Client: My target is a polymerase beta nucleotidyltransferase domain-containing protein: MYQTRRTNNQFSKRDEQDLKNFLPLLVKKYRPKKIILFGSRARGDANEKSDVDLVIVANLKVRFFKRIGMILDLYKGKRDLEPLVYTEVEFDKMIKEKRPFIEKVLKEGIILYENRYL

The starting binder is a nanobody: EVQLQASGGGLVRPGGSLRLSCAASGFTFSYYAMMWVRQAPGKGLEWVSAILSLVGDTSYADSVKGRFTISRDNAKNTLYLQMNSLKPEDTAVYYCAKGNNGPRLRGIDYWGQGTQVTVSS

Predicted structure:
């Protein structure tokens, strides 16, 4: 149902285990289409205190900041998680418009999960 | 190049109101989250409010929640802060800031010239 991607050398063993525990819960509860790691941990220039920056594509039809709270409620890890949650329509609009942020995410990002069904 | 020009500050009595404006140029305004930050005399920068670009969602520091309203007009490349029920503790230089589209308060790319707000009897 999802593809696991390696996050080599960007995380301690503890941080990797926190992510391994978190991602399946996120997928089961909110059925995202895509989860992308970006930022310093995706580029490979993170230190142990760097945030975990995620773009999550999921059709949560609530206010943007509430989506962030919903994701953070599932996360029990030690590192600060920085989730940005976009619907498919919002994500596709950013891509179509070639917005600099999303182009950077797509260029440097590592896909941690992708739902290819339909 | 990025330019942010904050205006609308002034001297006002406690309980009064002010509306700040920020004219933006040099970037595609509608693509970026925008923020207000402030600096009181002898203090560090304090985040006040943010408004997102795509979904328009807003967020406020607890100290201003319910009294301040952030808004934007993407057609006019302008950010606003409506400040009601002003208190002496709101006295500060207010700056508008362009985000780098990072989460929440992170990644301020640029902030412009500030505007002084003084709340005093």
């Amino acid at each position: 149902m999802y593809q696991t991607r390696r996050t080599n050398n960007q995380f301690s063993k503890r941080d990797e285990q926190d992510l391994k525990n978190f991602l399946p819960l996120l997928v089961k509860k909110y059925r995202p289409k895509k989860i992308i790691l970006f930022g310093s941990r995706a580029r490979g220039d993170a230190n142990e205190k760097s945030d975990v920056d995620l773009v999550i594509v999921a059709n949560l039809k609530v206010r943007f900041f509430k989506r962030i709270g919903m994701i953070l409620d599932l996360y029990k890890g030690k590192r600060d998680l920085e989730p940005l949650v976009y619907t498919e329509v919002e994500f596709d609009k950013m891509i179509k418009e070639k917005r600099p942020f999303i182009e950077k995410v797509l260029k440097e990002g590592i896909i941690l999960y992708e739902n290819r069904y339909l | 190049e990025v330019q942010l020009q904050a205006s609308g500050g002034g001297l006002v009595r406690p309980g009064g109101s002010l509306r700040l404006s920020c004219a933006a140029s040099g970037f595609t305004f509608s693509y970026y989250a925008m923020m207000w930050v402030r600096q009181a005399p002898g203090k560090g920068l304090e985040w006040v409010s943010a408004i997102l670009s795509l979904v328009g969602d807003t967020s406020y520091a607890d100290s201003v929640k319910g009294r301040f309203t952030i808004s934007r007009d993407n057609a006019k490349n302008t950010l606003y802060l409506q400040m009601n029920s002003l208190k002496p503790e709101d006295t500060a230089v207010y700056y508008c800031a362009k985000g780098n589209n990072g989460p929440r308060l992170r990644g301020i790319d640029y902030w412009g010239q500030g505007t002084q707000v003084t709340v005093s009897s």

How does it sit on the target?

Consultant: It has no reliably predicted placement. Every structure and binding verdict here comes from computation rather than measurement. Each candidate is compared with the best design so far, the reference. Residue numbers run sequentially along each chain, with no antibody scheme.

Client: Is arginine in place of Ser30, in the binder's CDR1 loop, likely to strengthen binding?

Consultant: No, it probably weakens it. Neither version settles into a dependable pose, so there are no contacts to explain the drop.

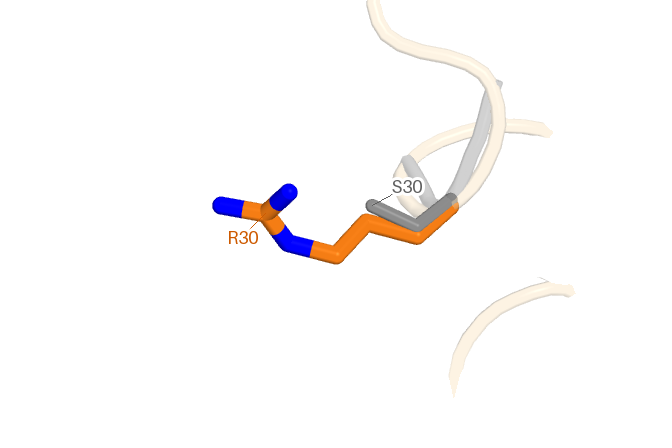
Arginine in place of Ser30, with the old side chain gray and the new one orange; target residues, blue elsewhere, are too distant to draw. The close-ups each come from a single predicted structure, whose polar contacts are dashed; only those that persist from model to model count as bonds in the text.

Client: Does phenylalanine in place of Tyr31, next door, make it bind better?

Consultant: No, it is predicted to bind worse. The ring loses its hydroxyl, but with both placements uncertain, I cannot tie that to a target contact.

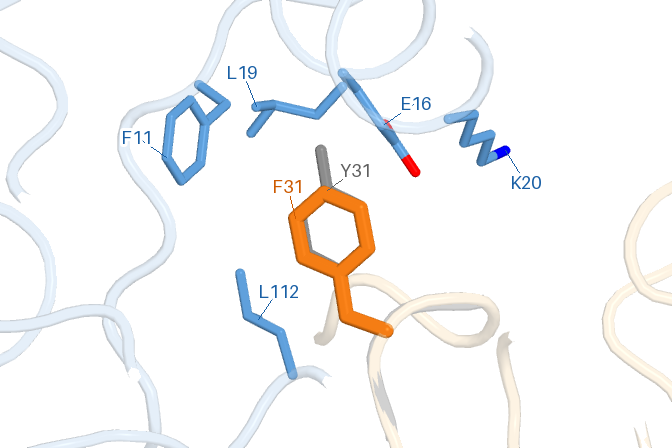
Phenylalanine in place of Tyr31, with target Phe11, Glu16, Leu19, Lys20 and Leu112.

Client: Could aspartate in place of Ser30 give a tighter hold?

Consultant: Yes, a tighter hold is predicted, and this becomes the reference. A credible pose emerges, with a backbone hydrogen bond from Asp30 to target Arg99. A negative charge may suit that arginine's neighborhood, though the backbone bond itself needs no particular side chain.

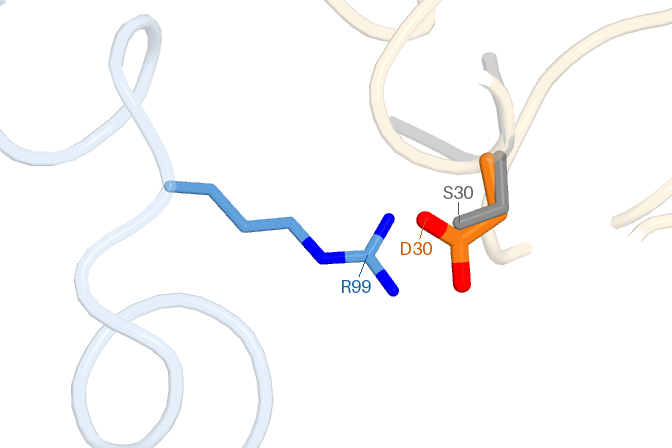
Aspartate in place of Ser30, with target Arg99.

Client: What's the effect of isoleucine in place of Thr58 in CDR2, with proline in place of Arg106 in CDR3?

Consultant: Strongly negative, by prediction. Thr58 only grazes target Arg63 and Phe65, whereas Arg106 forms salt bridges with target Asp51, Asp53 and Glu82. The candidate has no dependable pose. Losing the positive charge at that acidic patch is a plausible cause, but the two changes cannot be separated.

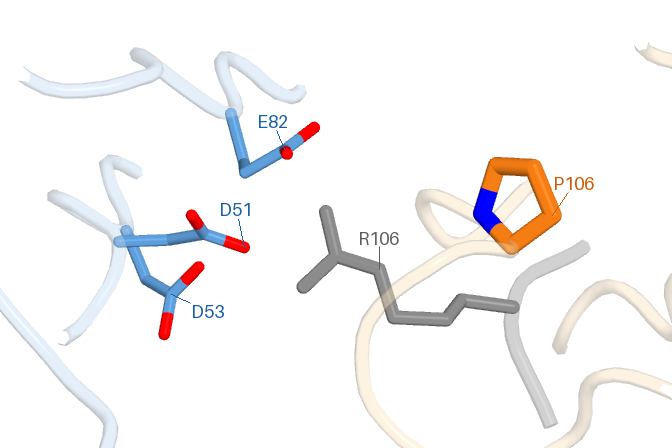
Proline in place of Arg106, with target Asp51, Asp53 and Glu82.

Client: Is leucine in place of Val55, in CDR2, likely to strengthen binding?

Consultant: No, it probably weakens it greatly. Valine rests against target Phe64, Tyr86 and Glu90, and with leucine the placement becomes uncertain. Both are hydrophobic, so I suspect leucine's longer reach fits poorly.

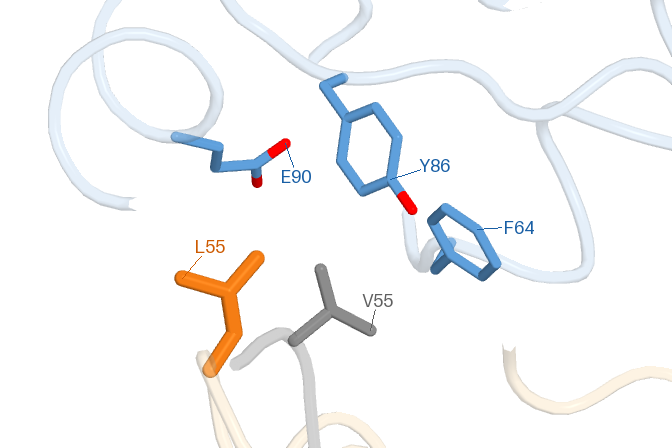
Leucine in place of Val55, with target Phe64, Tyr86 and Glu90.

Client: With Asp30 present, does phenylalanine in place of Tyr31 improve binding?

Consultant: No, predicted binding is far worse. Tyr31 lies against target Arg99 and Pro100 and hydrogen-bonds to the backbone of target Glu97. Phenylalanine leaves no reliable pose, suggesting that this reference depends on the hydroxyl.

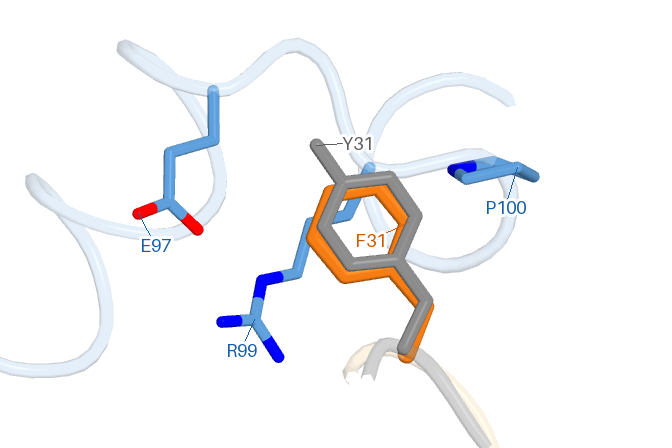
Phenylalanine in place of Tyr31, with target Glu97, Arg99 and Pro100.

Client: Could glycine in place of Tyr32 in CDR1, plus leucine in place of Asp57 in CDR2, tighten the hold?

Consultant: No, the modelled hold is much looser, with no settled pose. Tyr32 merely brushes target Pro100. Asp57 nestles against target Arg63, Phe64 and Phe65, forming a salt bridge with the arginine and hydrogen bonds to both phenylalanines' backbones. Leucine's side chain can do neither, though glycine may also make CDR1 floppier.

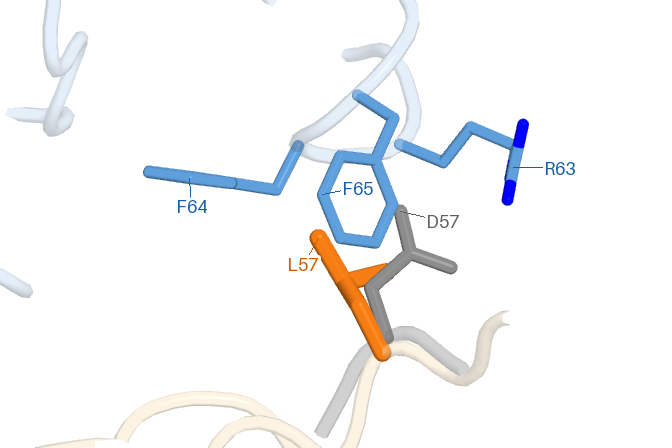
Leucine in place of Asp57, with target Arg63, Phe64 and Phe65.

Client: What's the effect of arginine in place of Ser53, in CDR2?

Consultant: The prediction is sharply negative. Serine lightly touches target Arg99, and the candidate cannot be placed with confidence. A long, positive side chain could both crowd this spot and repel that arginine.

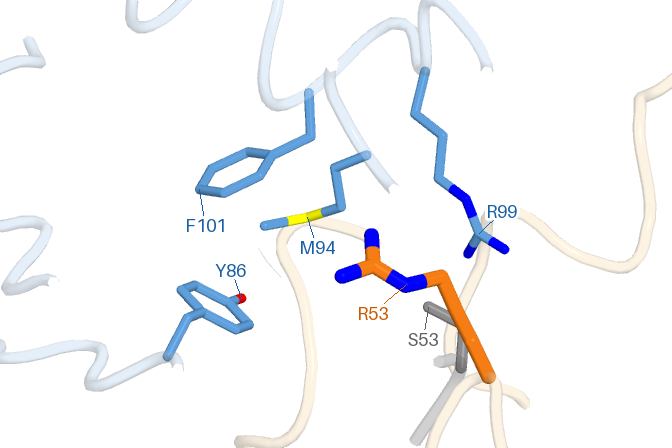
Arginine in place of Ser53, with target Tyr86, Met94, Arg99 and Phe101.

Client: Is aspartate in place of Leu52, also in CDR2, likely to strengthen binding?

Consultant: Yes, the prediction says so, and it joins Asp30 in the reference. Both side chains lie against target Phe64 and Phe65. Elsewhere, binder Arg106 gains packing against target Asp51, while Asp30 loses its bond to target Arg99, and Tyr31 loses its bond to target Glu97 and its packing against Pro100. These shifts do not readily explain the gain.

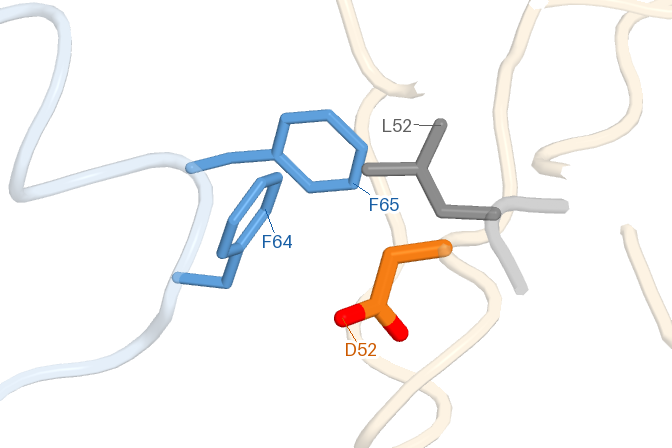
Aspartate in place of Leu52, with target Phe64 and Phe65.

Client: Does aspartate in place of Tyr31 make it bind better?

Consultant: No, it is expected to bind far worse. Tyrosine leans on target Glu97 and Arg99, while aspartate yields no trustworthy pose. Removing the broad ring and putting a negative charge near Glu97 could both hurt.

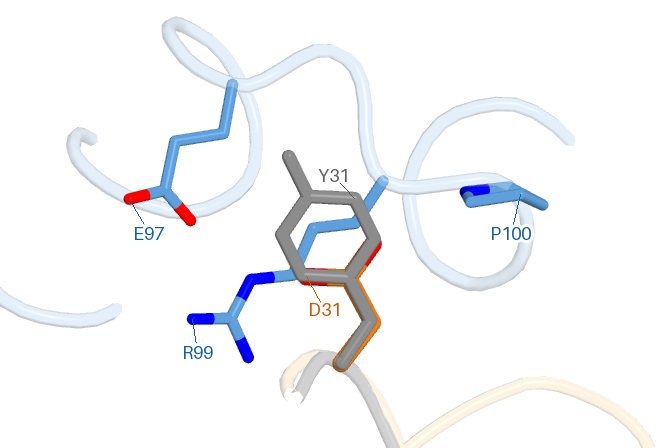
Aspartate in place of Tyr31, with target Glu97, Arg99 and Pro100.

Client: Could arginine in place of Asp30, with threonine in place of Val55, give a tighter hold?

Consultant: Yes, the computed hold is tighter, and both carry forward. Asp30 only skims target Arg99; Arg30 makes a salt bridge with target Glu97, despite Arg99's like charge nearby. Val55 by now hardly meets target Phe64 and Glu90, whereas threonine, similarly sized but polar, fits against both. Binder Arg106 loses its bridge to target Glu82. Neither change earns sole credit, and arginine's poorer showing in the starting design suggests that context matters.

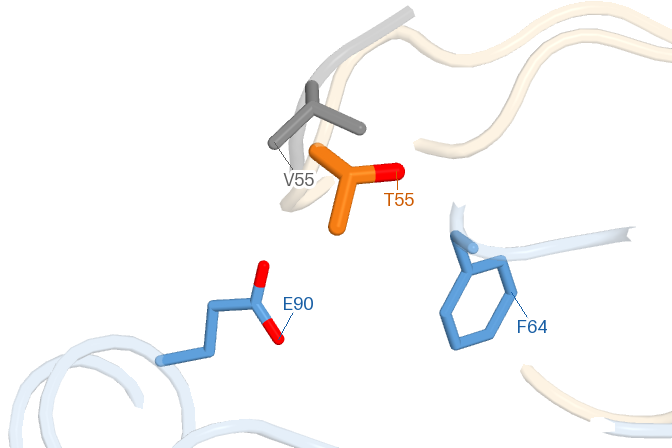
Threonine in place of Val55, with target Phe64 and Glu90.

Client: What's the effect of phenylalanine in place of Tyr31 together with methionine in place of Ala33, both in CDR1?

Consultant: Positive, as modelled, so both enter the reference. Tyr31 contacts target Arg99 and Pro100; phenylalanine keeps those and adds Glu97. Ala33 has no steady partner, but the longer methionine reaches target Phe65. The hydroxyl may be dispensable now that its hydrogen bond is already gone, or methionine may outweigh its loss.

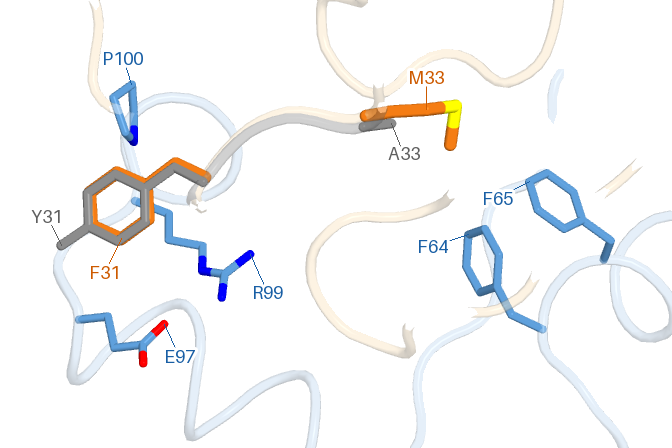
Phenylalanine in place of Tyr31 and methionine in place of Ala33, with target Phe64, Phe65, Glu97, Arg99 and Pro100.

Client: Are isoleucine in place of Asp52 and lysine in place of Thr55 likely to strengthen binding?

Consultant: No, they probably weaken it severely. Isoleucine keeps aspartate's contacts with target Phe64 and Phe65. Lysine trades threonine's packing for a salt bridge with target Glu90, but approaches the target's positive Arg67. Binder Met33 gains contact with target Phe64, while binder Leu54 loses target Lys93 and Arg99. Repulsion and disturbed packing may outweigh the bridge, though either change could contribute.

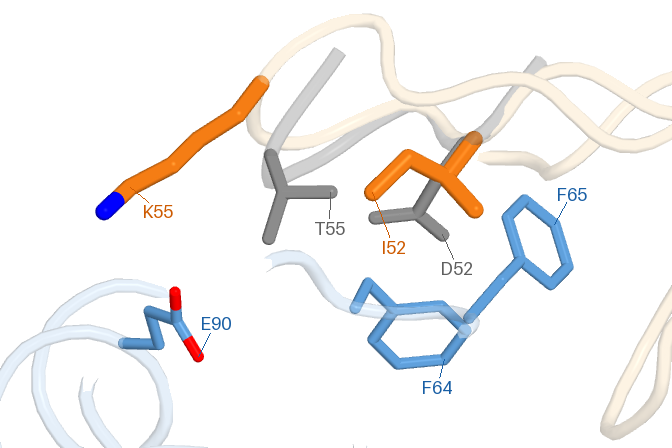
Isoleucine in place of Asp52 and lysine in place of Thr55, with target Phe64, Phe65 and Glu90.

Client: Does glutamate in place of Ser59 in CDR2, with phenylalanine in place of Asn101 in CDR3, improve binding?

Consultant: No, predicted binding stays about the same, and the reference stands. Glutamate retains serine's contact with target Phe65 and adds a salt bridge to target Arg63. The binder's new phenylalanine meets the target's own Phe101, as asparagine does. An extra bridge may do little more than repay the cost of pulling charges from water.

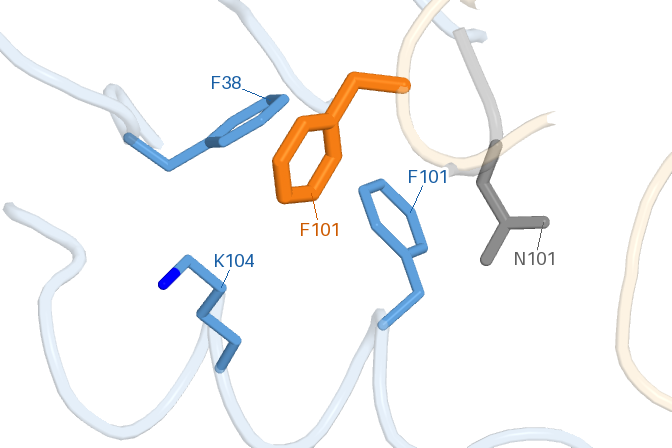
Phenylalanine in place of binder Asn101, with target Phe38, Phe101 and Lys104.

Client: Could leucine in place of Arg30 tighten the hold?

Consultant: No, a looser hold is expected. The salt bridge to target Glu97 disappears, and leucine scarcely reaches target Arg99. Binder Arg106 gains a bridge to target Asp80, apparently too little compensation. In this reference, Arg30's pairing with Glu97 seems worth the nearby like charge.

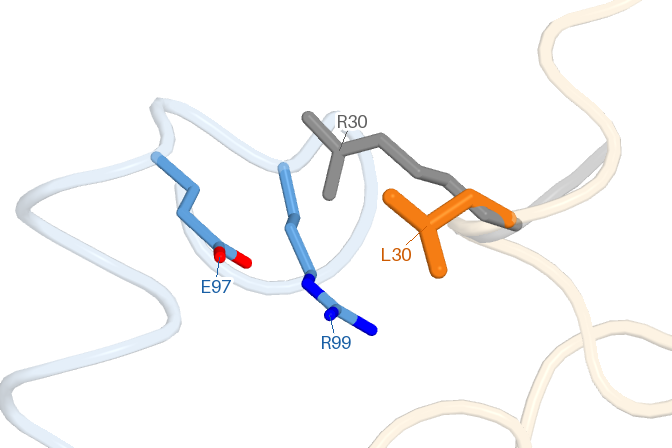
Leucine in place of Arg30, with target Glu97 and Arg99.

Client: What's the effect of aspartate in place of Ser53, plus threonine in place of Ser59?

Consultant: Neutral, by prediction, so neither is kept. Binder position 53 exchanges a hydrogen bond with target Arg99 for a salt bridge, and threonine sits against target Phe65 as serine does. Keeping the same partners may be why little moves.

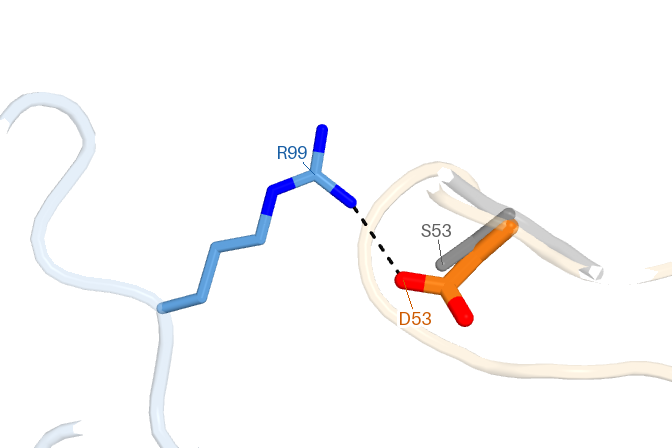
Aspartate in place of binder Ser53, with target Arg99.

Client: Is leucine in place of Phe31 likely to strengthen binding?

Consultant: No, it probably weakens it. Phenylalanine spans target Glu97, Arg99 and Pro100; leucine retains only Arg99, although binder Tyr32 picks up Pro100. A flat ring seems to cover this surface better than a branched chain.

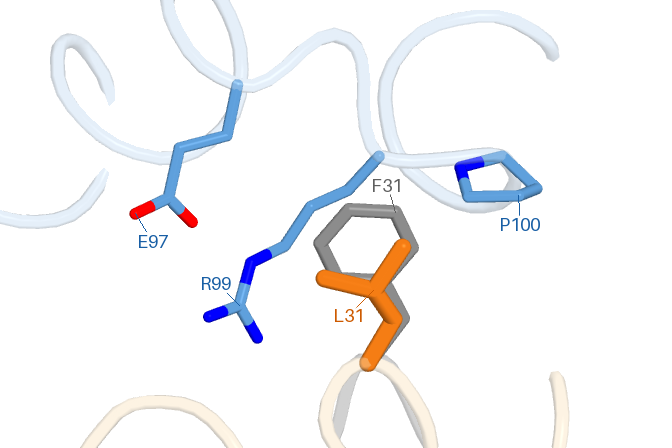
Leucine in place of Phe31, with target Glu97, Arg99 and Pro100.

Client: Which design comes out best overall?

Consultant: The current reference, carrying Arg30, Phe31, Met33, Asp52 and Thr55. It is predicted to bind far better than the start, with moderate confidence in its interface. Its sequence is: EVQLQASGGGLVRPGGSLRLSCAASGFTFRFYMMMWVRQAPGKGLEWVSAIDSLTGDTSYADSVKGRFTISRDNAKNTLYLQMNSLKPEDTAVYYCAKGNNGPRLRGIDYWGQGTQVTVSS

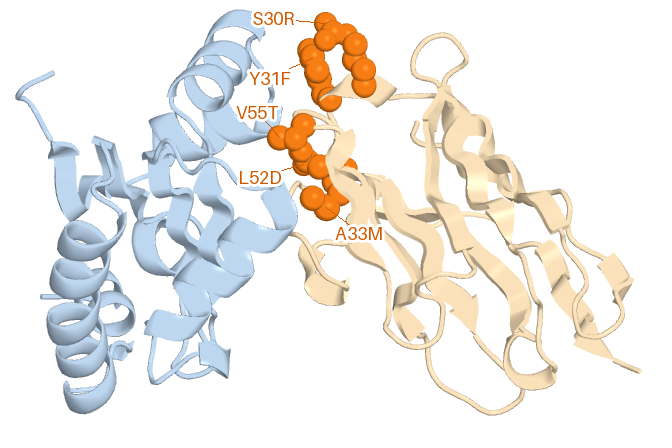
The whole final complex, with the target pale blue, the binder pale orange and side chains that differ from the start as orange spheres.

Client: So what does this target want from a binder?

Consultant: The predictions favor contact from all three loops. In CDR1, they favor an aromatic ring at 31 against target Glu97, Arg99 and Pro100. Arginine at 30, pairing with Glu97, and phenylalanine at 31 are favored only in the later designs, the latter alongside methionine at 33 against target Phe65.

In CDR2, they favor aspartates at 52 and 57 beside target Phe64 and Phe65, with Asp57 also bridging to target Arg63. Binder Leu54 supplies packing around target Tyr86 and Met94, flanked by compact side chains: serine at 53 facing target Arg99, and threonine at 55.

In CDR3, the favored design sets Pro103 against target Ile68 and Leu84, and offers positive charge to the acidic patch, Arg104 to target Glu82 and Arg106 to target Asp51.

The predictions disfavor losing the ring at 31, arginine at 53 and longer side chains at 55. They also caution against removing Asp57 or Arg106, though that evidence comes only from paired changes.